Side-chain swaps in a minibinder against CD209 antigen-like protein E

The target was CD209 antigen-like protein E from Ovalentaria.

Target sequence: LLCPTHWRYFKTKCYFVSTVKKNWTESRRACISEGADLVIINNHEEQSFVHGMLHKDQNAWIGLTDSLTEGVWMWVDKTPVTKSYWLPGQPNNYRGQDCGEMVQTDSGGKWNDDGCFSQQLWICEK

Starting binder sequence: MLKEQIDHFRQKLYPGLPADKLYEILDKFSDKELEKAFEFAEKQYEEFKKYGFSKNPEELQKKAEKEFLEFLEKLLKSR

Backbone model:
């Protein structure tokens, strides 16, 4: 098997969408417990695949946060964001901890910044 | 903690509601009432995320703010 049961294969990696909701930190812990981390999105093909894993009424945490390095948006592996898919006008920085999520729009999936405390589905990659 | 989390929703859902006005109301609430206010705002935010990032979110935000303030008023009156 290319991926464990309930994980989906794409371009040499395995991806998982949760069926329960957790805050960002606990979502990340859940990915790590499976030998993975929250998804990192570097290109349009990956953005499209990850968005396609979600139903139209679902949003999900991705591996994006401004809380690992004060005020700086980075992926969970500490790399900077290169190609971005933010909603227009986002991120609209709040004081405190903000994290990135995939949300649904009429034109496809986009990123929104949300309080890391929020309960969301999440997406792992390994 | 809950008050700050509700204020996070305010920034997205109720941009016309000043933070100091929100805190003035929430400071009157018990922890149980804050949990109810949080749950109400959280539910509104989940609905908002489905449609509210469209071209004109203002109508949704205005409606959400009105409904939220009415809910908070009901909590205060039920004491």

Nothing was measured experimentally; all structures and binding effects are computational predictions.

1. Q5K, H8W, F9Y and P15K were together predicted to strengthen binding. In the binder's first helix, W8 kept the histidine's packing on target Y94, G115 and F117, extended it to D114 and hydrogen-bonded to D98. The larger ring plausibly filled this site better, although no swap was tested alone. K5 and Y9 lay against target F117 like their predecessors, and K15 made no lasting contact. This mutant became the template, the best design so far and the basis for further swaps.

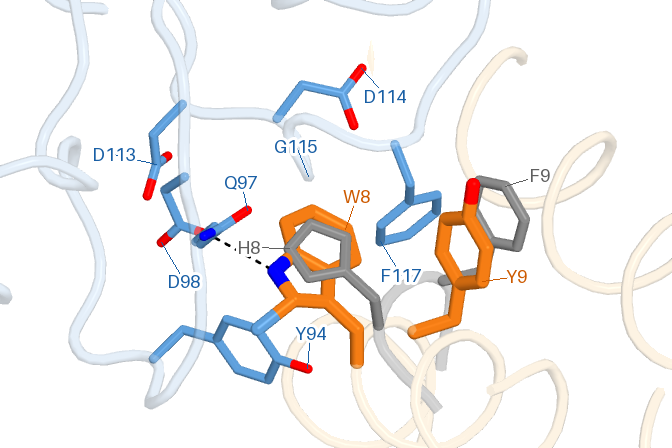
H8W and F9Y near target Y94, D98, D114, G115 and F117, with old side chains gray, new ones orange and target residues blue. Dashes in these pictures mark polar contacts in a single prediction; the discussion ignores those that don't recur across predictions.

2. With D7I, W8I, K12S and F38L, the binder was predicted to bind far more loosely. No reliable pose emerged. The swaps removed the rings that binder W8 and F38 had laid on target F117, along with K12's salt bridge to target D113, which a short, neutral serine cannot form. The template was retained.

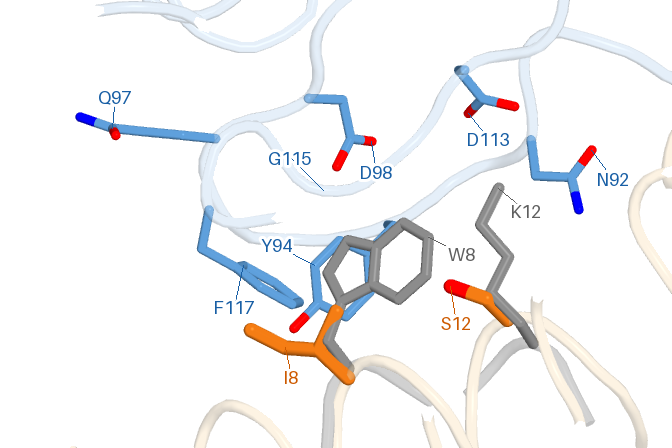
W8I and K12S, laid onto the earlier design's pose, near target N92, Y94, D98, D113 and F117.

3. Introduced into the template, Q11G, Y45H and F53M greatly improved the predicted affinity. Glycine gave up Q11's packing on target Y94, while binder W8 gained contact with target N93 and binder D7 paired with target R95. Losing a side chain may have let the first helix settle against this loop. In the third helix, H45 kept the tyrosine's hydrogen bond to target N112 and added one to D114. Loop residue M53 rested on target P88, whereas F53 had rested on L87 and Q90. All three swaps were carried forward.

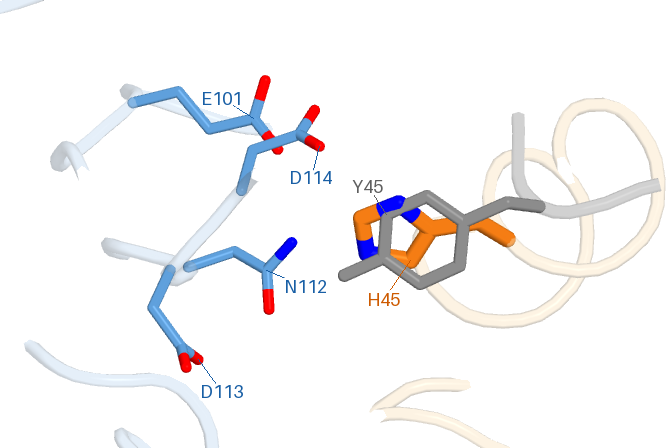
Y45H beside target E101, N112, D113 and D114.

4. For K12L with K49M, predicted binding was sharply down. The complex could not be modelled reliably. Binder K12 had formed a salt bridge with target D113 and hydrogen bonds with Q90, N92 and N112, while binder K49 had bridged target E101 and D114. Leucine and methionine offer hydrocarbon bulk without charge, probably leaving this acidic patch uncompensated. The template stood.

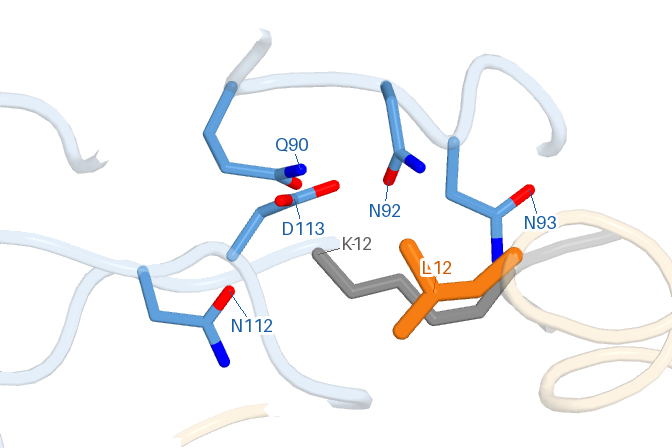
K12L, laid onto the earlier design's pose, among target Q90, N92, N93, N112 and D113.

5. D7S and R10M were predicted to weaken binding greatly. In the first helix, S7 replaced a salt bridge to target R95 with hydrogen bonding, and M10 removed a positive charge close to that arginine. Any relief of repulsion was apparently outweighed, perhaps by the lost ion pair or by binder K15 and M53 leaving target N92 and P88. Neither swap was kept.

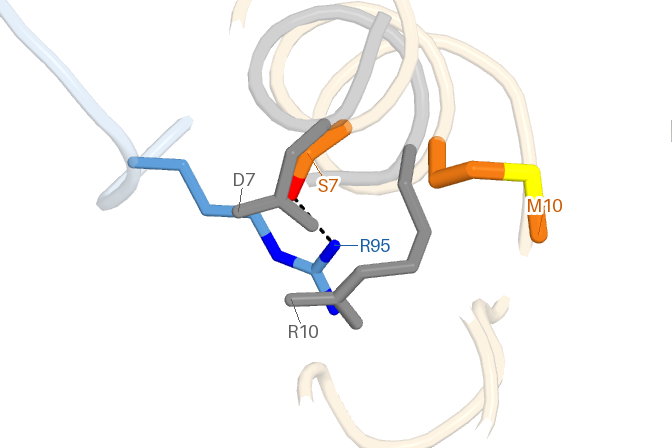
D7S and R10M beside target R95.

6. Once E46Q and M53R were in place, the binder was expected to bind more loosely. Q46 removed a negative charge near target D114 but only grazed N59. R53 merely brushed target P88, Q90 and N92, where methionine had packed on the proline. A charged side chain may suit that nonpolar ring less well. The template was unchanged.

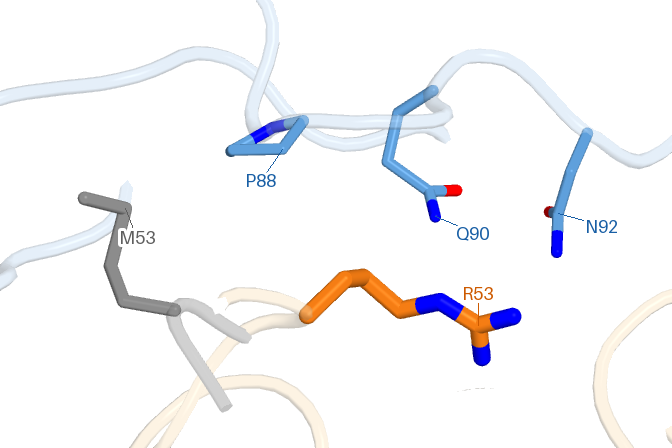
M53R near target P88, Q90 and N92, with the old binder laid onto the new pose.

7. Introduced together, G11H, K15Y and H45N severely compromised the predicted affinity. H11 reached the target backbone at N92 and N93 and packed on Y94, but binder W8 lost target N93 and binder D7 lost target R95, reversing the gains that had accompanied glycine. Y15 gave up the lysine's hold on target N92. The smaller N45 still hydrogen-bonded to target D114 but no longer to N112. The mutant was discarded.

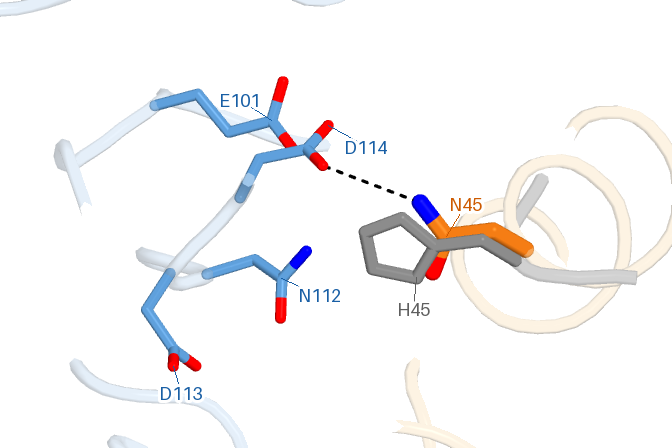
H45N beside target E101, N112, D113 and D114.

8. The prediction for K5E, D7Y, F48W and G52S was a steep drop in binding. No dependable pose was found. Binder K5 had lain on target F117, D7 had paired with target R95, F48 had packed on target Q90, and G52 had skimmed target L87 and P88. Lost charge pairing or added bulk could have been responsible, and none of the swaps was retained.

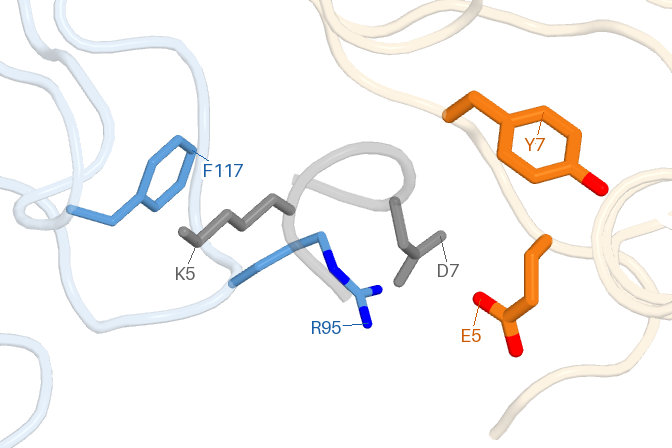
K5E and D7Y, laid onto the earlier design's pose, near target R95 and F117.

9. Y23M and P57K were predicted to strengthen binding. Position 23, in the second helix, had no lasting target contact before or after. In the fourth helix, K57 hydrogen-bonded to the backbone of target P88, which the proline had not engaged. A long side chain ending in a donor suits a backbone carbonyl, making this the likelier contributor, though an indirect effect of M23 was not excluded. This mutant became the template.

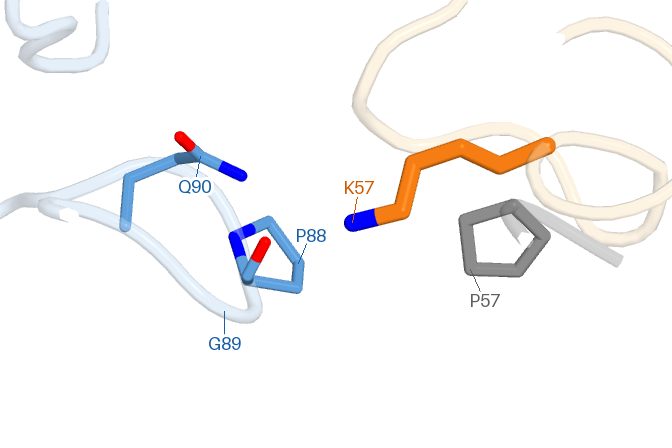
P57K beside target P88, G89 and Q90.

10. Carrying K15E, F48M and K50M, the binder was predicted to bind more loosely. E15 scarcely reached target N92 and, unlike lysine, could not donate a side-chain hydrogen bond to its backbone. M48 lost the phenyl ring's packing on target L87 and Q90. K50 had been only marginally in contact, so the other two swaps offered the readier explanation. The template was kept.

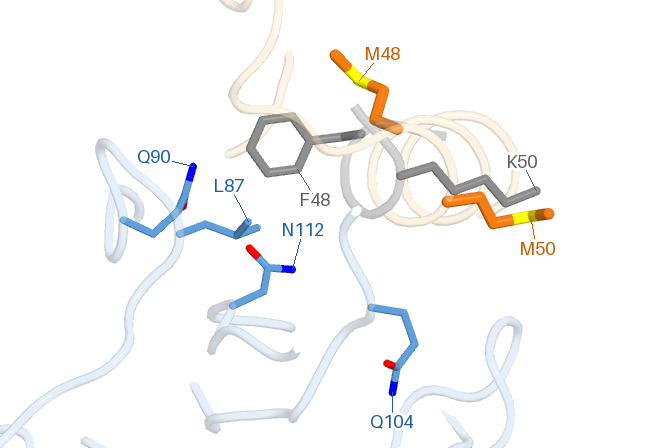
F48M and K50M near target L87, Q90, Q104 and N112.

11. Placed in the template, K5M, E46D, F48V and K49Q gave a far poorer predicted affinity. The binder could not be positioned with confidence. Glutamine lacked K49's charge for target E101 and D114, valine lacked F48's reach toward target L87 and Q90, and aspartate shortened the side chain bonded to target N59. These third-helix changes may have mattered more than the swap beside target F117. All were dropped.

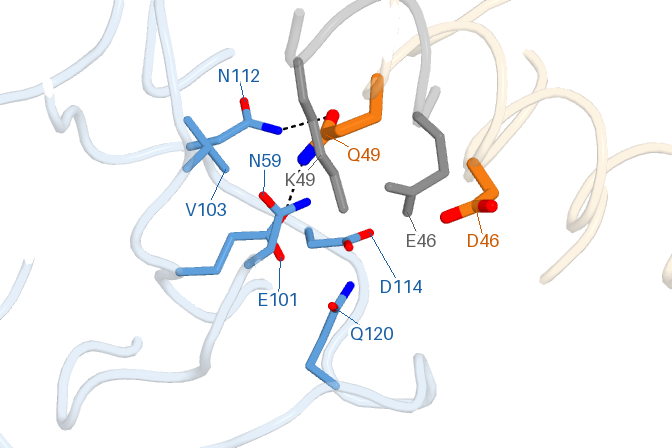
K49Q and E46D near target N59, E101, V103, D114 and Q120.

12. For K5Q, W8H, K32E and L60I, computed binding was sharply down. Q5 still packed on target F117, and positions 32 and 60 stayed clear of the target. H8 kept the hydrogen bond to target D98 but lost the tryptophan's contacts with N93, R95 and D113, while binder K12 lost contacts with target Q90 and N93. This supported the inference that position 8 benefits from a large ring. The template stood.

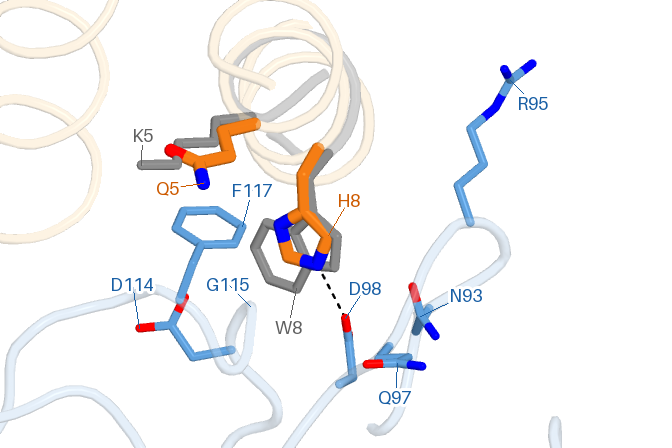
W8H and K5Q near target N93, R95, D98, D114, G115 and F117.

13. G11I, K12Q and K49R were predicted to weaken binding greatly. No credible pose resulted. Isoleucine added bulk facing the target's N92 to R95 loop, and glutamine removed the charge that had paired with target D113. Arginine preserved the charge facing target E101 and D114, but its own effect could not be separated. The mutant was set aside.

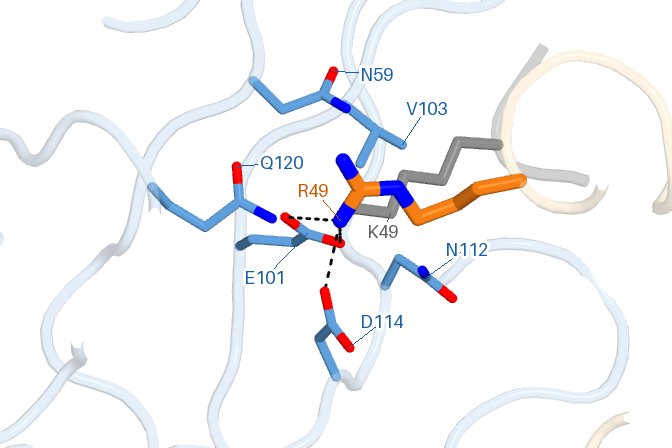
K49R near target N59, E101, V103, N112, D114 and Q120.

14. With K5S, H45L and F48W, the binder was expected to bind far more loosely. S5 still touched target F117. L45, having no polar side-chain atoms, lost the histidine's hydrogen bonds to target N112 and D114. W48 only brushed target Q90 and N112 and no longer packed on L87, so a larger ring brought no better fit. The template was retained.

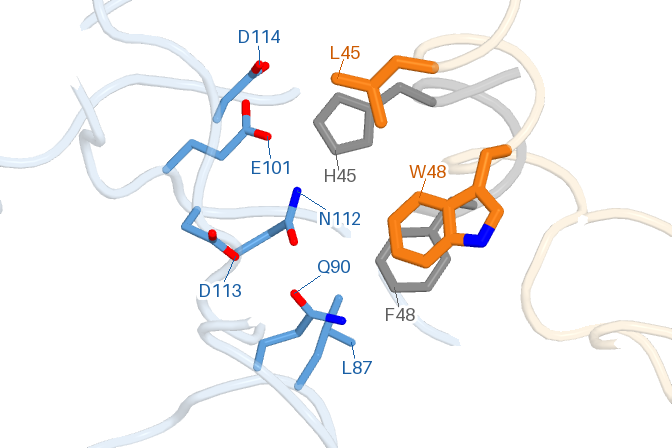
H45L and F48W near target L87, Q90, N112 and D114.

15. Introduced as a set, K5R, R10I, E46Q and K49R severely compromised the predicted affinity. The model gave no trustworthy pose, although both arginines preserved charge and the other swaps removed like charges near target R95 and D114. The bulkier arginine head may have fitted poorly between target E101 and D114, but the contacts did not establish a cause. Nothing was carried forward.

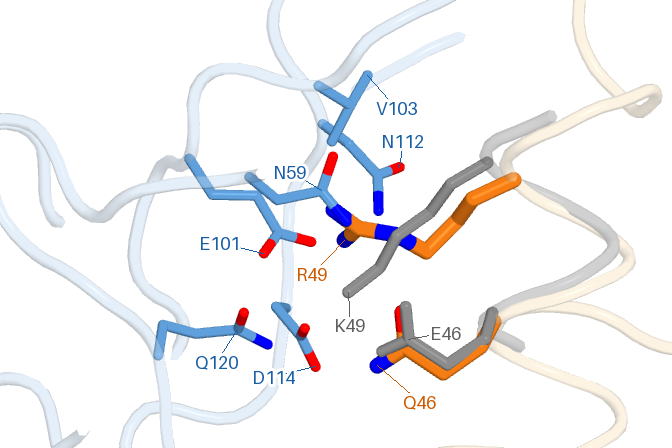
K49R and E46Q, laid onto the earlier design's pose, near target N59, E101, V103 and D114.

16. The prediction for K5E with G11K was a large fall in binding. E5 still packed on target F117 despite its reversed charge. K11 packed on target Y94, as Q11 and H11 had, while binder K12 and K15 each lost some contact with target N92. A side chain at position 11 again seemed to disturb the fit, although K5E may have contributed. The template was unchanged.

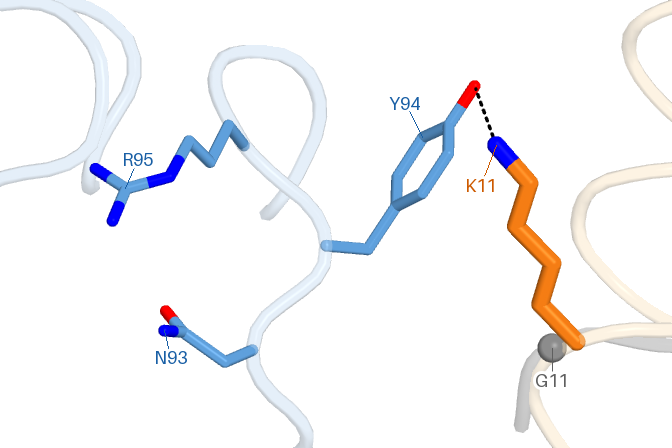
G11K beside target N93, Y94 and R95.

17. K5R, R10Q and K15V were predicted to weaken binding greatly. R5 stayed on target F117, and Q10 removed the like charge near target R95. V15 lost the lysine's contact with target N92, presumably being too short and nonpolar. Farther away, binder H45, E46 and M53 lost interactions with target D114, N59 and P88, respectively, suggesting a wider shift. The swaps were discarded.

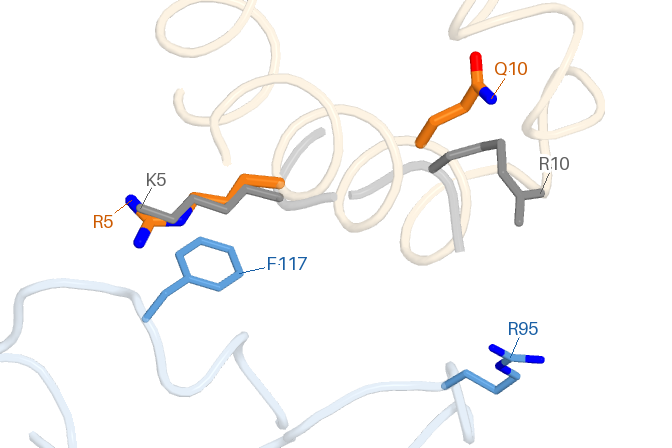
K5R and R10Q near target R95 and F117.

18. Once K5Q, K12L and E46Q were made, the binder was predicted to bind far more loosely. No reliable pose was obtained. Glutamine at position 5 had packed on target F117 in other designs, and E46Q had appeared in a milder loss. Suspicion therefore fell mainly on leucine, which could not reproduce K12's polar network around target D113. The template stood.

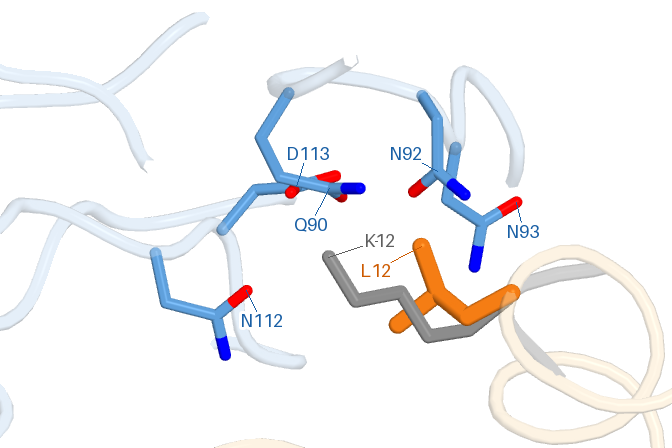
K12L, laid onto the earlier design's pose, among target Q90, N92, N93, N112 and D113.

The best design overall was mutant 9, carrying Q5K, H8W, F9Y, Q11G, P15K, Y23M, Y45H, F53M and P57K. Its interface was modelled with confidence, and its predicted binding far exceeded that of the starting binder.

Final binder sequence: MLKEKIDWYRGKLYKGLPADKLMEILDKFSDKELEKAFEFAEKQHEEFKKYGMSKNKEELQKKAEKEFLEFLEKLLKSR

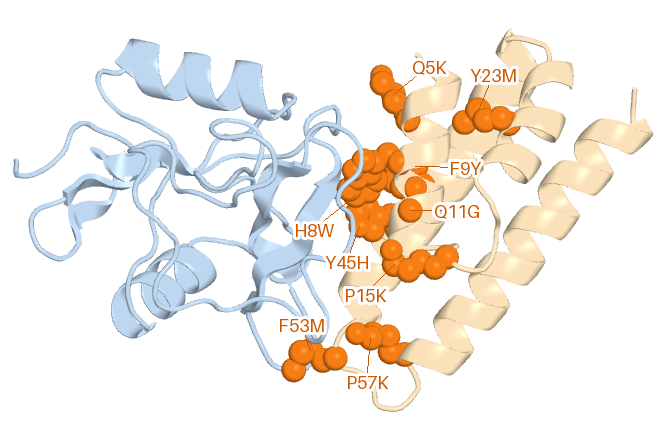
The final complex, with the target pale blue, the binder pale orange and side chains that differ from the start as orange spheres.

Because swaps always came in groups, the preferences of individual positions remained inferences. At the target's acidic patch, the predictions favored lysine at binder position 12 for D113, lysine at 49 for E101 and D114, and histidine at 45 for N112 and D114. Every mutant that replaced K12 or K49 lacked a reliable pose. In the first helix, they favored tryptophan at 8, spanning target N93, D98 and F117, and glycine at 11, with binder K5, Y9 and F38 also covering target F117. Along the target's L87 to N92 stretch, they favored phenylalanine at 48 and methionine at 53 for packing, and lysines at 15 and 57 for backbone hydrogen bonds.

The predictions weighed against uncharged residues at binder positions 12 and 49, arginine at 49, smaller residues at 8, leucine or asparagine at 45, and added bulk at 11. No mutant that neutralized binder R10 or E46 improved on its template, even though each sat near a like charge on the target.